# Side-chain swaps in a nanobody against a DUF4399 domain-containing protein

Target, a DUF4399 domain-containing protein: MTPSTSRRWLAAAACVGLFAAAGAARADGVSFVEPKDGATVSSPVHVKFAVDGMTVAPAGTTTPGTGHHHLLIDSGPLPKGEVVPANDKSLHYGKGQTEADVPLPPGDHTLTAQFADGAHRSDGPDWAQTVTVHVK

Starting binder, a nanobody (VHH): DVQLQESGGGLVQAGGSLRLSCAASGSIDDLQLMGWWRQAPGKEREFVARIAKNAPPLLADSVKGRFTISIDSAENTLALQMNRLKPEDTAVYYCFAFDGDTYWGQGTQVTVSS

In silico complex, binder last:
Amino acid sequence: MTPSTSRRWLAAAACVGLFAAAGAARADGVSFVEPKDGATVSSPVHVKFAVDGMTVAPAGTTTPGTGHHHLLIDSGPLPKGEVVPANDKSLHYGKGQTEADVPLPPGDHTLTAQFADGAHRSDGPDWAQTVTVHVK
Amino acid sequence: DVQLQESGGGLVQAGGSLRLSCAASGSIDDLQLMGWWRQAPGKEREFVARIAKNAPPLLADSVKGRFTISIDSAENTLALQMNRLKPEDTAVYYCFAFDGDTYWGQGTQVTVSS
């Protein structure tokens, strides 16, 4: 009866390994491919987004299920329907870009990837991710 | 695709002034953000100043009160006025711009002699 116990142990580890091996297997939402949360980075900071459950399209696109990324520096996710501001701490990737090099001053920053529709309205906190980085 | 070209670098004595310019190939009014970074020999590239249409300029603490950043829409240029220059301001100065893509100039050398 001992082999079934070790196989359950291996199955549990394999389930953990399978979910870990699926590594990028995420529910619908937005994530940073880079940088990782807590990373120490040099400026300019390489930023790369991913979205699951929606399609990236340029600003102005009205097709349901499409949108584009905004990067919020030192602020968190926005409520659904709120127009994402446009300023030096709120960059928008309105051509459908999913990566860029972002100059940031030294220090600790939060970076929030916020997905938004073609009119720049936030899709809400379920379509956002915040990471913390230390910029040297 | 935006091309950036810096000019106005050179040799200046400590306490002097220098004005850098950055010309953009497209309209500056279409850019979300512009700025200046610098790299001294053997150092990492460091932030100097940035400017956006709808925000006050931001300057590094080391240059506040000495440097001014501005946009001249008529000339389609970004400028950095550098006053009361110090030897530690010696660096290659890079123009930076952002419109969803990131652009860098080739750099212009500023040398401040003591």

## The site

The site comprised target strand residues L91, H92 and E99 to V102, with loop residues around S43, D88, Y93 and P103 to P106. In the starting complex, binder framework residues W37, F47 and W104 covered target S43, P44 and P103 to P105. Binder CDR1 met target D88 and H92, CDR2 also met D88, and CDR3 lay along the target between L91 and P103.

All structures were computed, and each binding outcome was judged from those models without any measurement. Numbering is sequential along each chain and follows no antibody scheme. Each candidate was made from, and compared with, the best design so far, called the incumbent. Swaps always refer to binder residues.

## CDR3 and the edge of CDR2

Candidate 1 carried F98→Y/D99→H in CDR3, where F98 rested against target L91 and Y93 and D99 formed a salt bridge with target K95. As long as this pair was included, the binder was predicted to fall far short of the incumbent. No reliable pose was obtained. A hydroxyl in a hydrophobic contact or the loss of the charge pair could have been responsible, but the two effects were not separated.

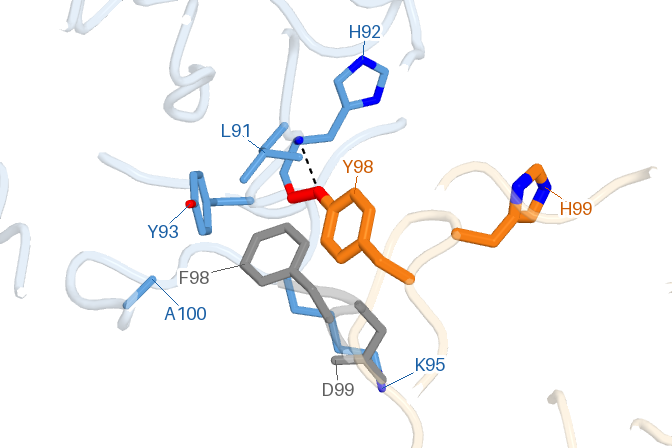
F98→Y/D99→H beside target L91, Y93 and K95, with old side chains in gray, new ones in orange and target residues in blue. Dashes in these pictures mark polar contacts in a single prediction; the description keeps to bonds found in a majority of the models.

Candidate 2 combined A55→T/Y103→A. A55 in CDR2 had grazed target D88, and Y103 in CDR3 had grazed target K95. Should both swaps be made, the prediction ran, recognition of the target would improve, and this candidate became the incumbent. T55 lay against target N87, while A103 made no lasting contact. Binder L33 gained target L91, and binder D99 lost its salt bridge to target K95, which was apparently dispensable. Neither swap could be credited alone.

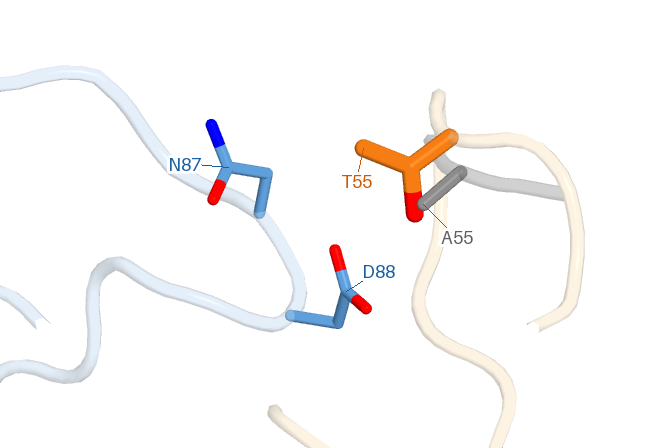
A55→T beside target N87 and D88.

Candidate 3, T55→G, removed the side chain that met target N87. The predicted outcome was a complex of about unchanged stability, and the incumbent kept T55. G55 had no steady partner, but binder N54 gained a hydrogen bond to the backbone of target A86, and binder T102 reached target P103. Either the threonine contact mattered little or these new contacts made up for it.

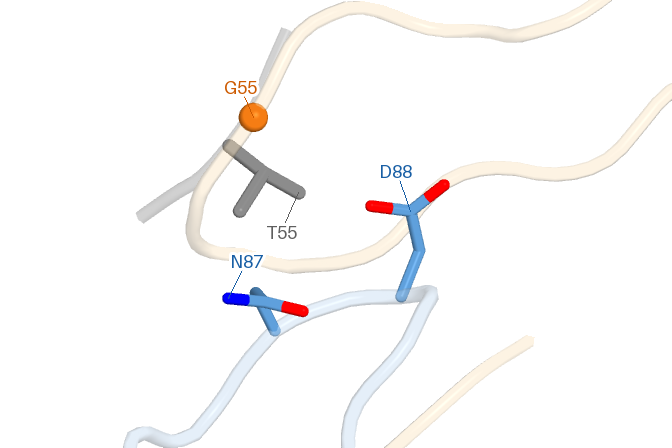
T55→G beside target N87 and D88.

Candidate 4 introduced G100→D at a CDR3 glycine that lightly brushed target H92, Y93, Q97, E99 and A100. It seemed from the modelling that this variant bound far less strongly than the incumbent. The binder could not be placed with confidence. There was probably little room for a side chain, and a carboxylate near target E99 may have added repulsion.

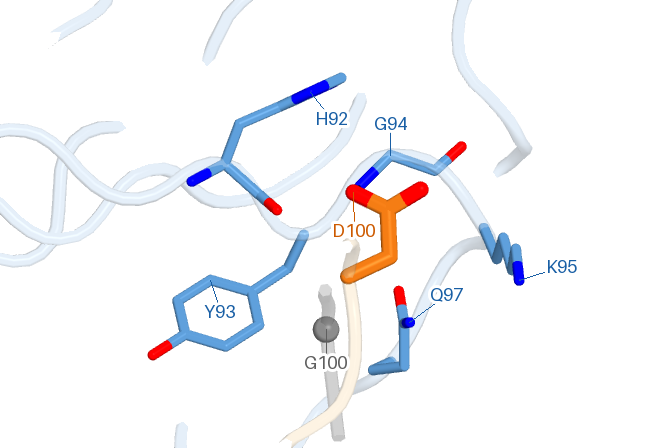
G100→D among target H92, Y93, G94, K95 and Q97.

## Packing around target D88, L91 and P103

Candidate 5, L33→V, shortened a CDR1 residue that lay against target D88 and L91. Applied to the incumbent, the swap yielded a much looser predicted binder, with no dependable pose. Valine branches closer to the backbone than leucine and may have been unable to fill the same space.

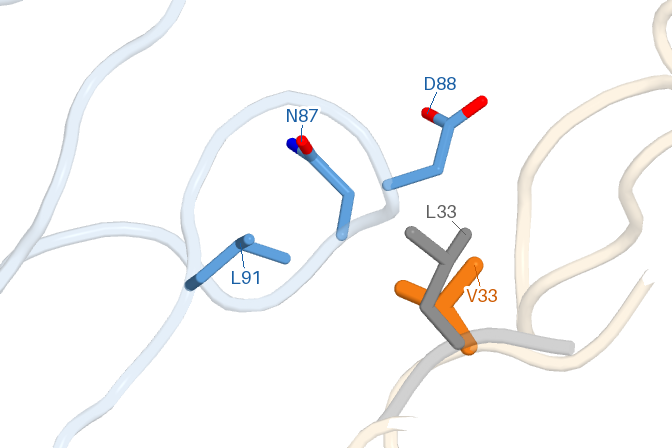
L33→V beside target N87, D88 and L91.

Candidate 6, F96→W, enlarged the CDR3 ring that sat on target P103. Computed binding after this swap deteriorated. W96 still sat on the same proline, so the contacts did not explain the decline. Aromatic rings generally pair well with proline, but the larger indole found no additional partner.

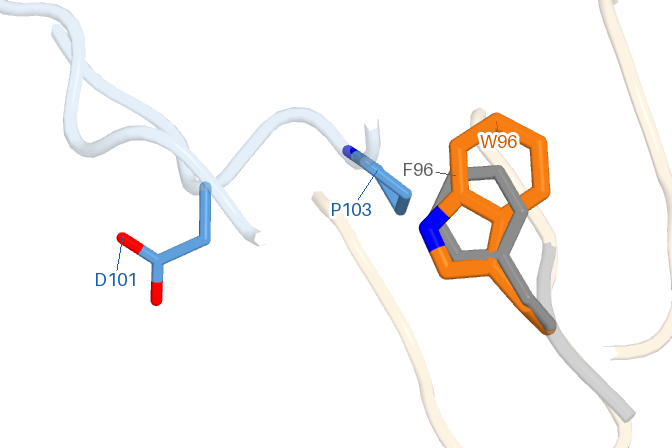
F96→W beside target D101 and P103.

Candidate 7, T55→Q, placed a longer polar side chain where threonine met target N87. As long as glutamine was present, the binder was expected to underperform the incumbent by a wide margin. The model gave no trustworthy arrangement of the two chains. Since glycine had been tolerated here, added length was a likelier cause than the loss of threonine.

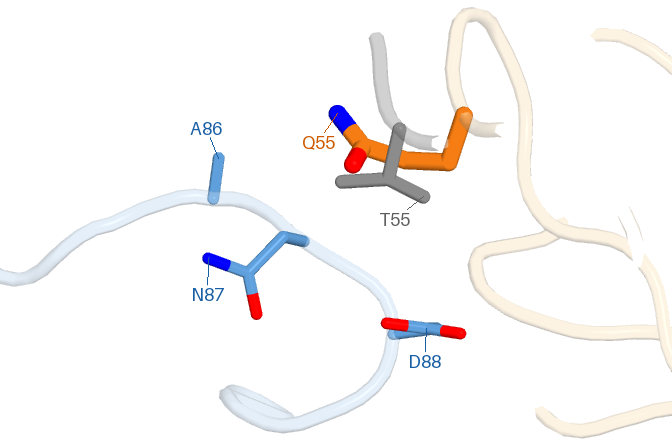
T55→Q beside target A86, N87 and D88.

Candidate 8 carried A52→V/T55→R, at CDR2 positions that touched target D88 and N87, respectively. Should the two be made together, recognition was predicted to deteriorate sharply. No convincing pose emerged. Both swaps added bulk against the same target loop, which suggested crowding, although the share of each was unknown.

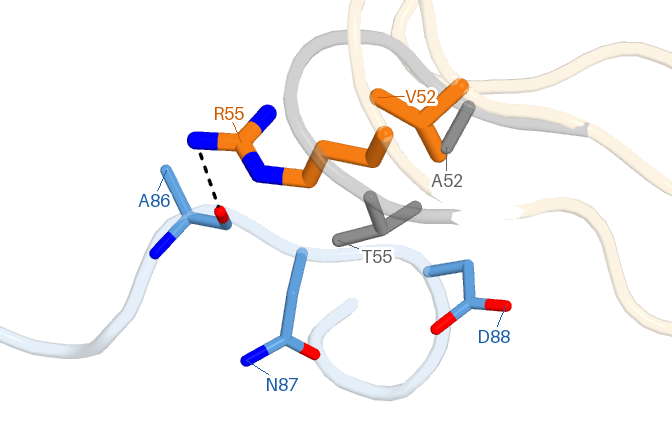
A52→V/T55→R beside target A86, N87 and D88.

Candidate 9 combined R50→M/F98→L. R50 in CDR2 formed a salt bridge with target D88, and F98 contacted target L91 and Y93. The computed outcome was a strongly destabilized complex, whose geometry remained uncertain. Methionine cannot pair with a carboxylate as arginine does, and leucine offers less surface than phenylalanine, so either swap could have done the damage.

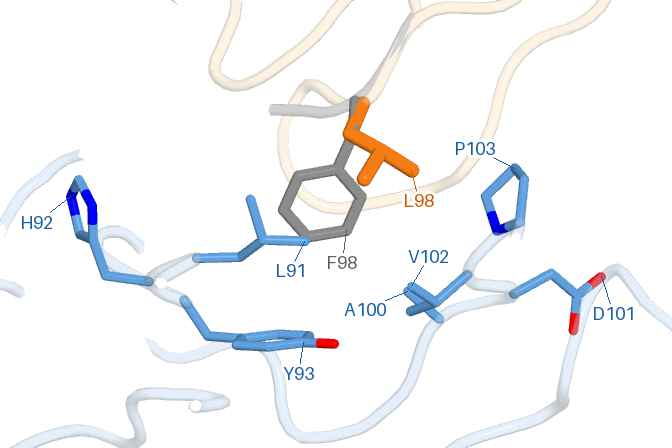
F98→L, with the variant laid onto the earlier design's pose, near target L91, Y93 and V102.

## Polar positions facing target Q97 and D88

Candidate 10, D101→E, lengthened an acidic CDR3 residue that made only glancing contact with target Q97, E99 and A100. It seemed from the prediction that this variant bound more strongly, and it replaced the incumbent. E101 still only skimmed target Q97 and A100, but neighbouring binder T102 now rested on target P103. The benefit may therefore have come from a small adjustment of the loop.

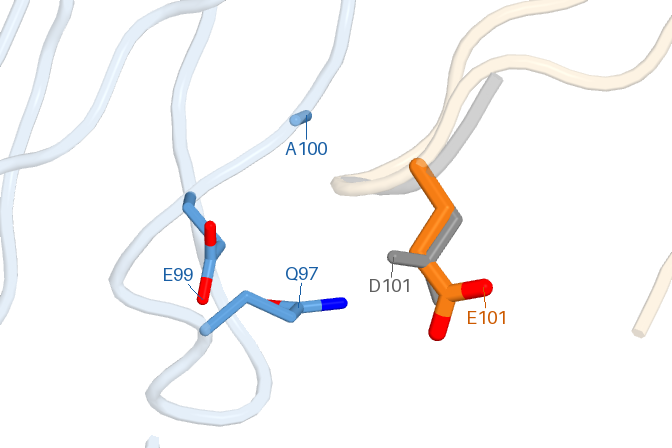
Binder D101→E beside target Q97, E99 and A100.

Candidate 11, R50→H, replaced the arginine that both lay against target D88 and formed a salt bridge with it. Applied to this binder, the swap yielded much tighter predicted binding and was carried forward. H50 hydrogen-bonded to target D88 and contacted both that residue and target P105, while binder F47 gained target P106. The compact ring plausibly kept a polar partner for the aspartate while letting the proline-rich loop settle against the framework.

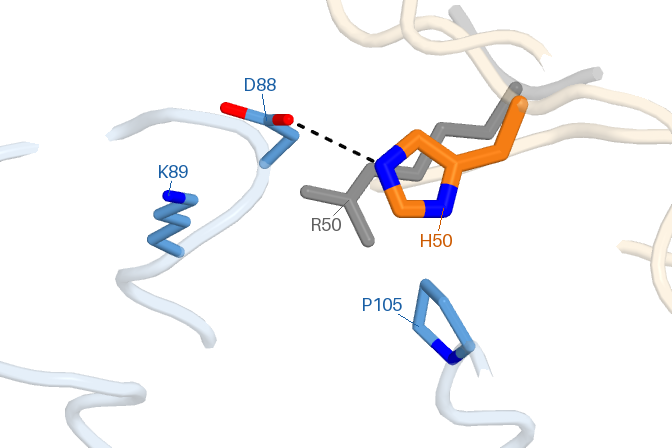
R50→H beside target D88, K89 and P105.

Candidate 12, D99→E, lengthened a CDR3 residue that by then only grazed target Q97. Modelled binding after the swap deteriorated greatly. E99 grazed the same residue, and the contacts offered no explanation. The extra methylene that had been favored at binder position 101 was thus disfavored two residues away.

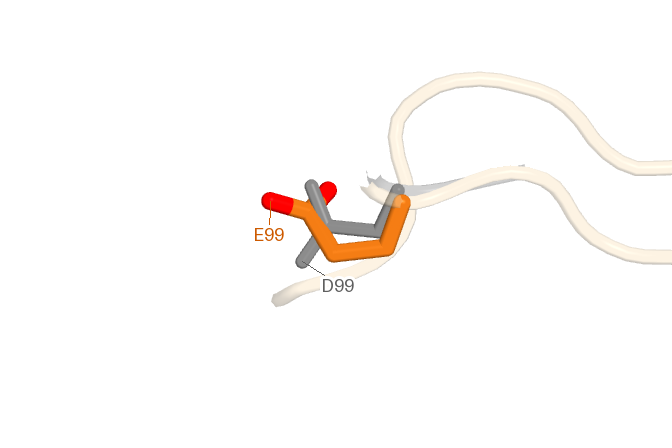
Binder D99→E, with no target residue near enough to be drawn.

## Side-chain shape along target D88 to P105

Candidate 13 carried H50→F/F96→W. H50 hydrogen-bonded to target D88 and touched target P105, and F96 covered target P103. As long as both swaps were included, the binder was predicted to trail far behind the incumbent. No reliable pose was found. F96→W had already been unfavorable alone, and a phenyl ring at position 50, unable to hydrogen-bond to the aspartate, probably added to the cost.

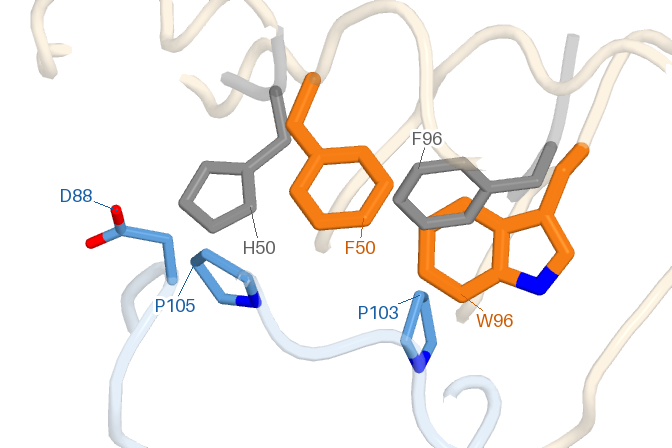
H50→F/F96→W beside target D88, P103 and P105.

Candidate 14, L33→I, changed only the branching of the side chain that met target D88 and L91. Should this swap be made, recognition was expected to deteriorate severely. I33 kept both partners, and binder E44 gained a hydrogen bond to target S42. However, binder Q32 lost a hydrogen bond to target H92, and binder F47 and H50 lost target P106 and P105, respectively. Together with the valine result, this suggested that β-branching here disturbed the seating of the wider interface.

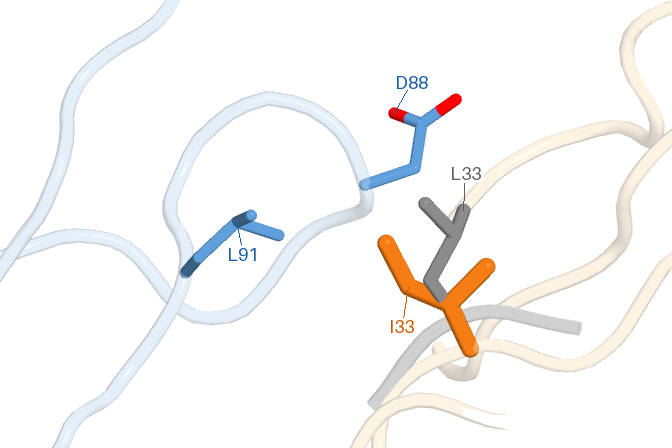
L33→I beside target D88 and L91.

Candidate 15, G100→S, added a small side chain to the glycine that skirted target H92, Y93, Q97, E99 and A100. The predicted outcome was a less stable complex. S100 nevertheless hydrogen-bonded to the backbone of target H92 and G94 and leaned on target Y93. Because aspartate had also been unfavorable, the loop probably relied on the small size or backbone freedom of glycine, which new hydrogen bonds did not repay.

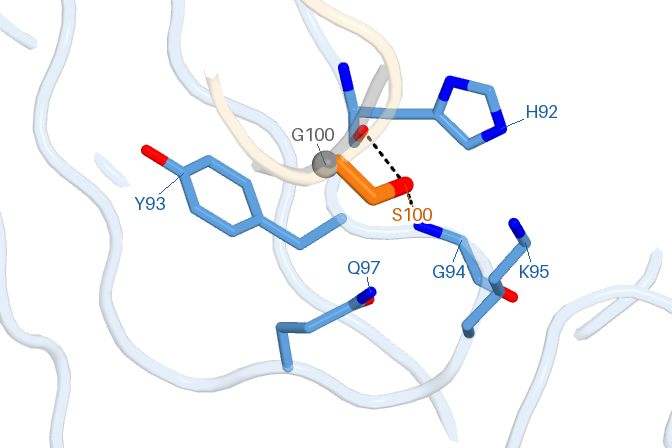
G100→S among target H92, Y93, G94, K95 and Q97.

Candidate 16 combined L33→I/T55→V. L33 lay against target D88 and L91, whereas T55 now only brushed target N87 and D88. It seemed from the computation that this variant bound far less strongly than the incumbent, and its pose was unresolved. L33→I alone had caused a large decline, so little could be inferred about valine at position 55.

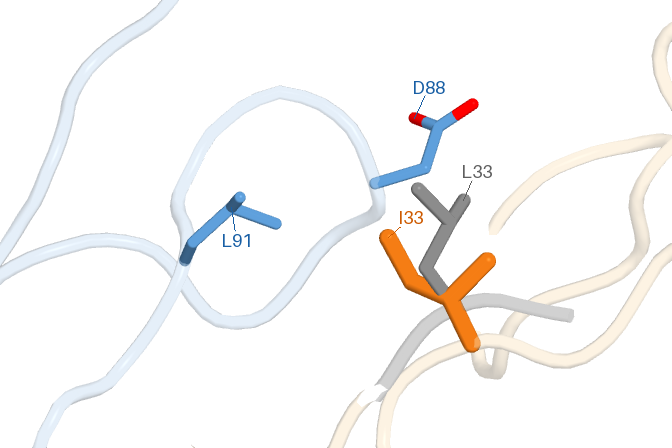
The L33→I swap of this pair, beside target D88 and L91.

Candidate 17 carried H50→V/T102→W. H50 engaged target D88 and P105, while T102 in CDR3 hydrogen-bonded to the backbone of target D101 and touched target P103. Applied together, the swaps yielded a much looser binder in the prediction. V50 scarcely reached target D88. W102 contacted target L91, V102 and P103 and hydrogen-bonded to target Y93, but the backbone bond was gone.

Elsewhere, binder Q32 lost its packing and a hydrogen bond with target H92 and met target A86. Target L104 passed from binder W37 to F47, and binder E44 bonded to target S42. The binder appeared to have shifted, with the new contacts failing to replace the old, although neither swap was isolated.

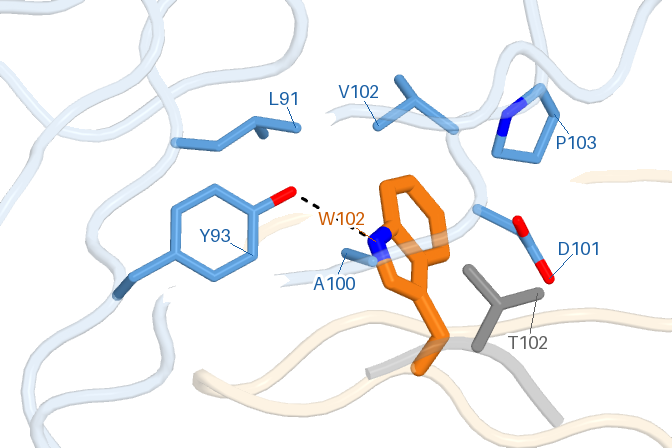
T102→W among target L91, Y93, D101, V102 and P103.

## The interface as a whole

The best design was candidate 11, which carried R50→H/A55→T/D101→E/Y103→A. It was predicted to bind far better than the starting nanobody, and its interface was modelled with confidence.

Its sequence: DVQLQESGGGLVQAGGSLRLSCAASGSIDDLQLMGWWRQAPGKEREFVAHIAKNTPPLLADSVKGRFTISIDSAENTLALQMNRLKPEDTAVYYCFAFDGETAWGQGTQVTVSS

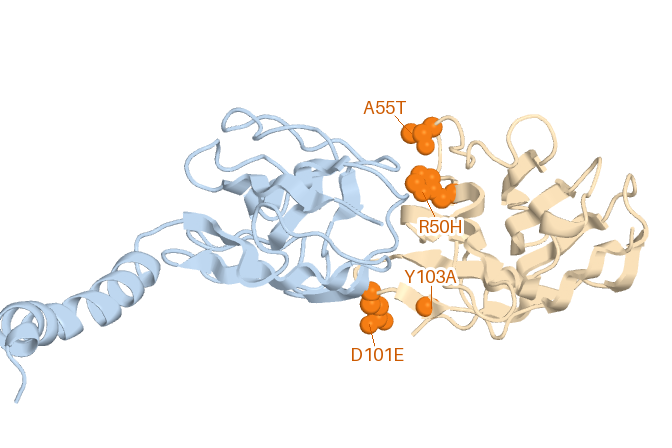
The whole final complex, with the target in pale blue, the binder in pale orange and side chains that differ from the start as orange spheres.

The predictions favored a binder that covered the target's prolines and hydrophobic residues with aromatic side chains. Binder W37, F96 and W104 surrounded target P103, binder F47 and L58 met target P105, and binder F98 lay on target L91 and Y93. Phenylalanine was preferred to tryptophan at position 96. F98 was changed only in paired swaps, both unfavorable, and the framework aromatics were never varied.

Facing target D88, the predictions favored histidine at binder position 50, a compact hydrogen-bonding ring, even over a salt-bridging arginine. They also favored leucine at binder position 33 and, in CDR3, aspartate at 99, glycine at 100 and glutamate at 101. Binder Q32 and T102 supplied hydrogen bonds to the backbone of target H92 and D101, respectively.

The models argued against β-branched residues at binder position 33, long side chains at 55, a longer acid at 99 and added side chains at 100. Nonpolar residues at 50 also fared poorly, though always alongside another swap. Overall, the predictions favored side chains whose shape preserved the existing fit, and new contacts alone did not ensure better predicted binding.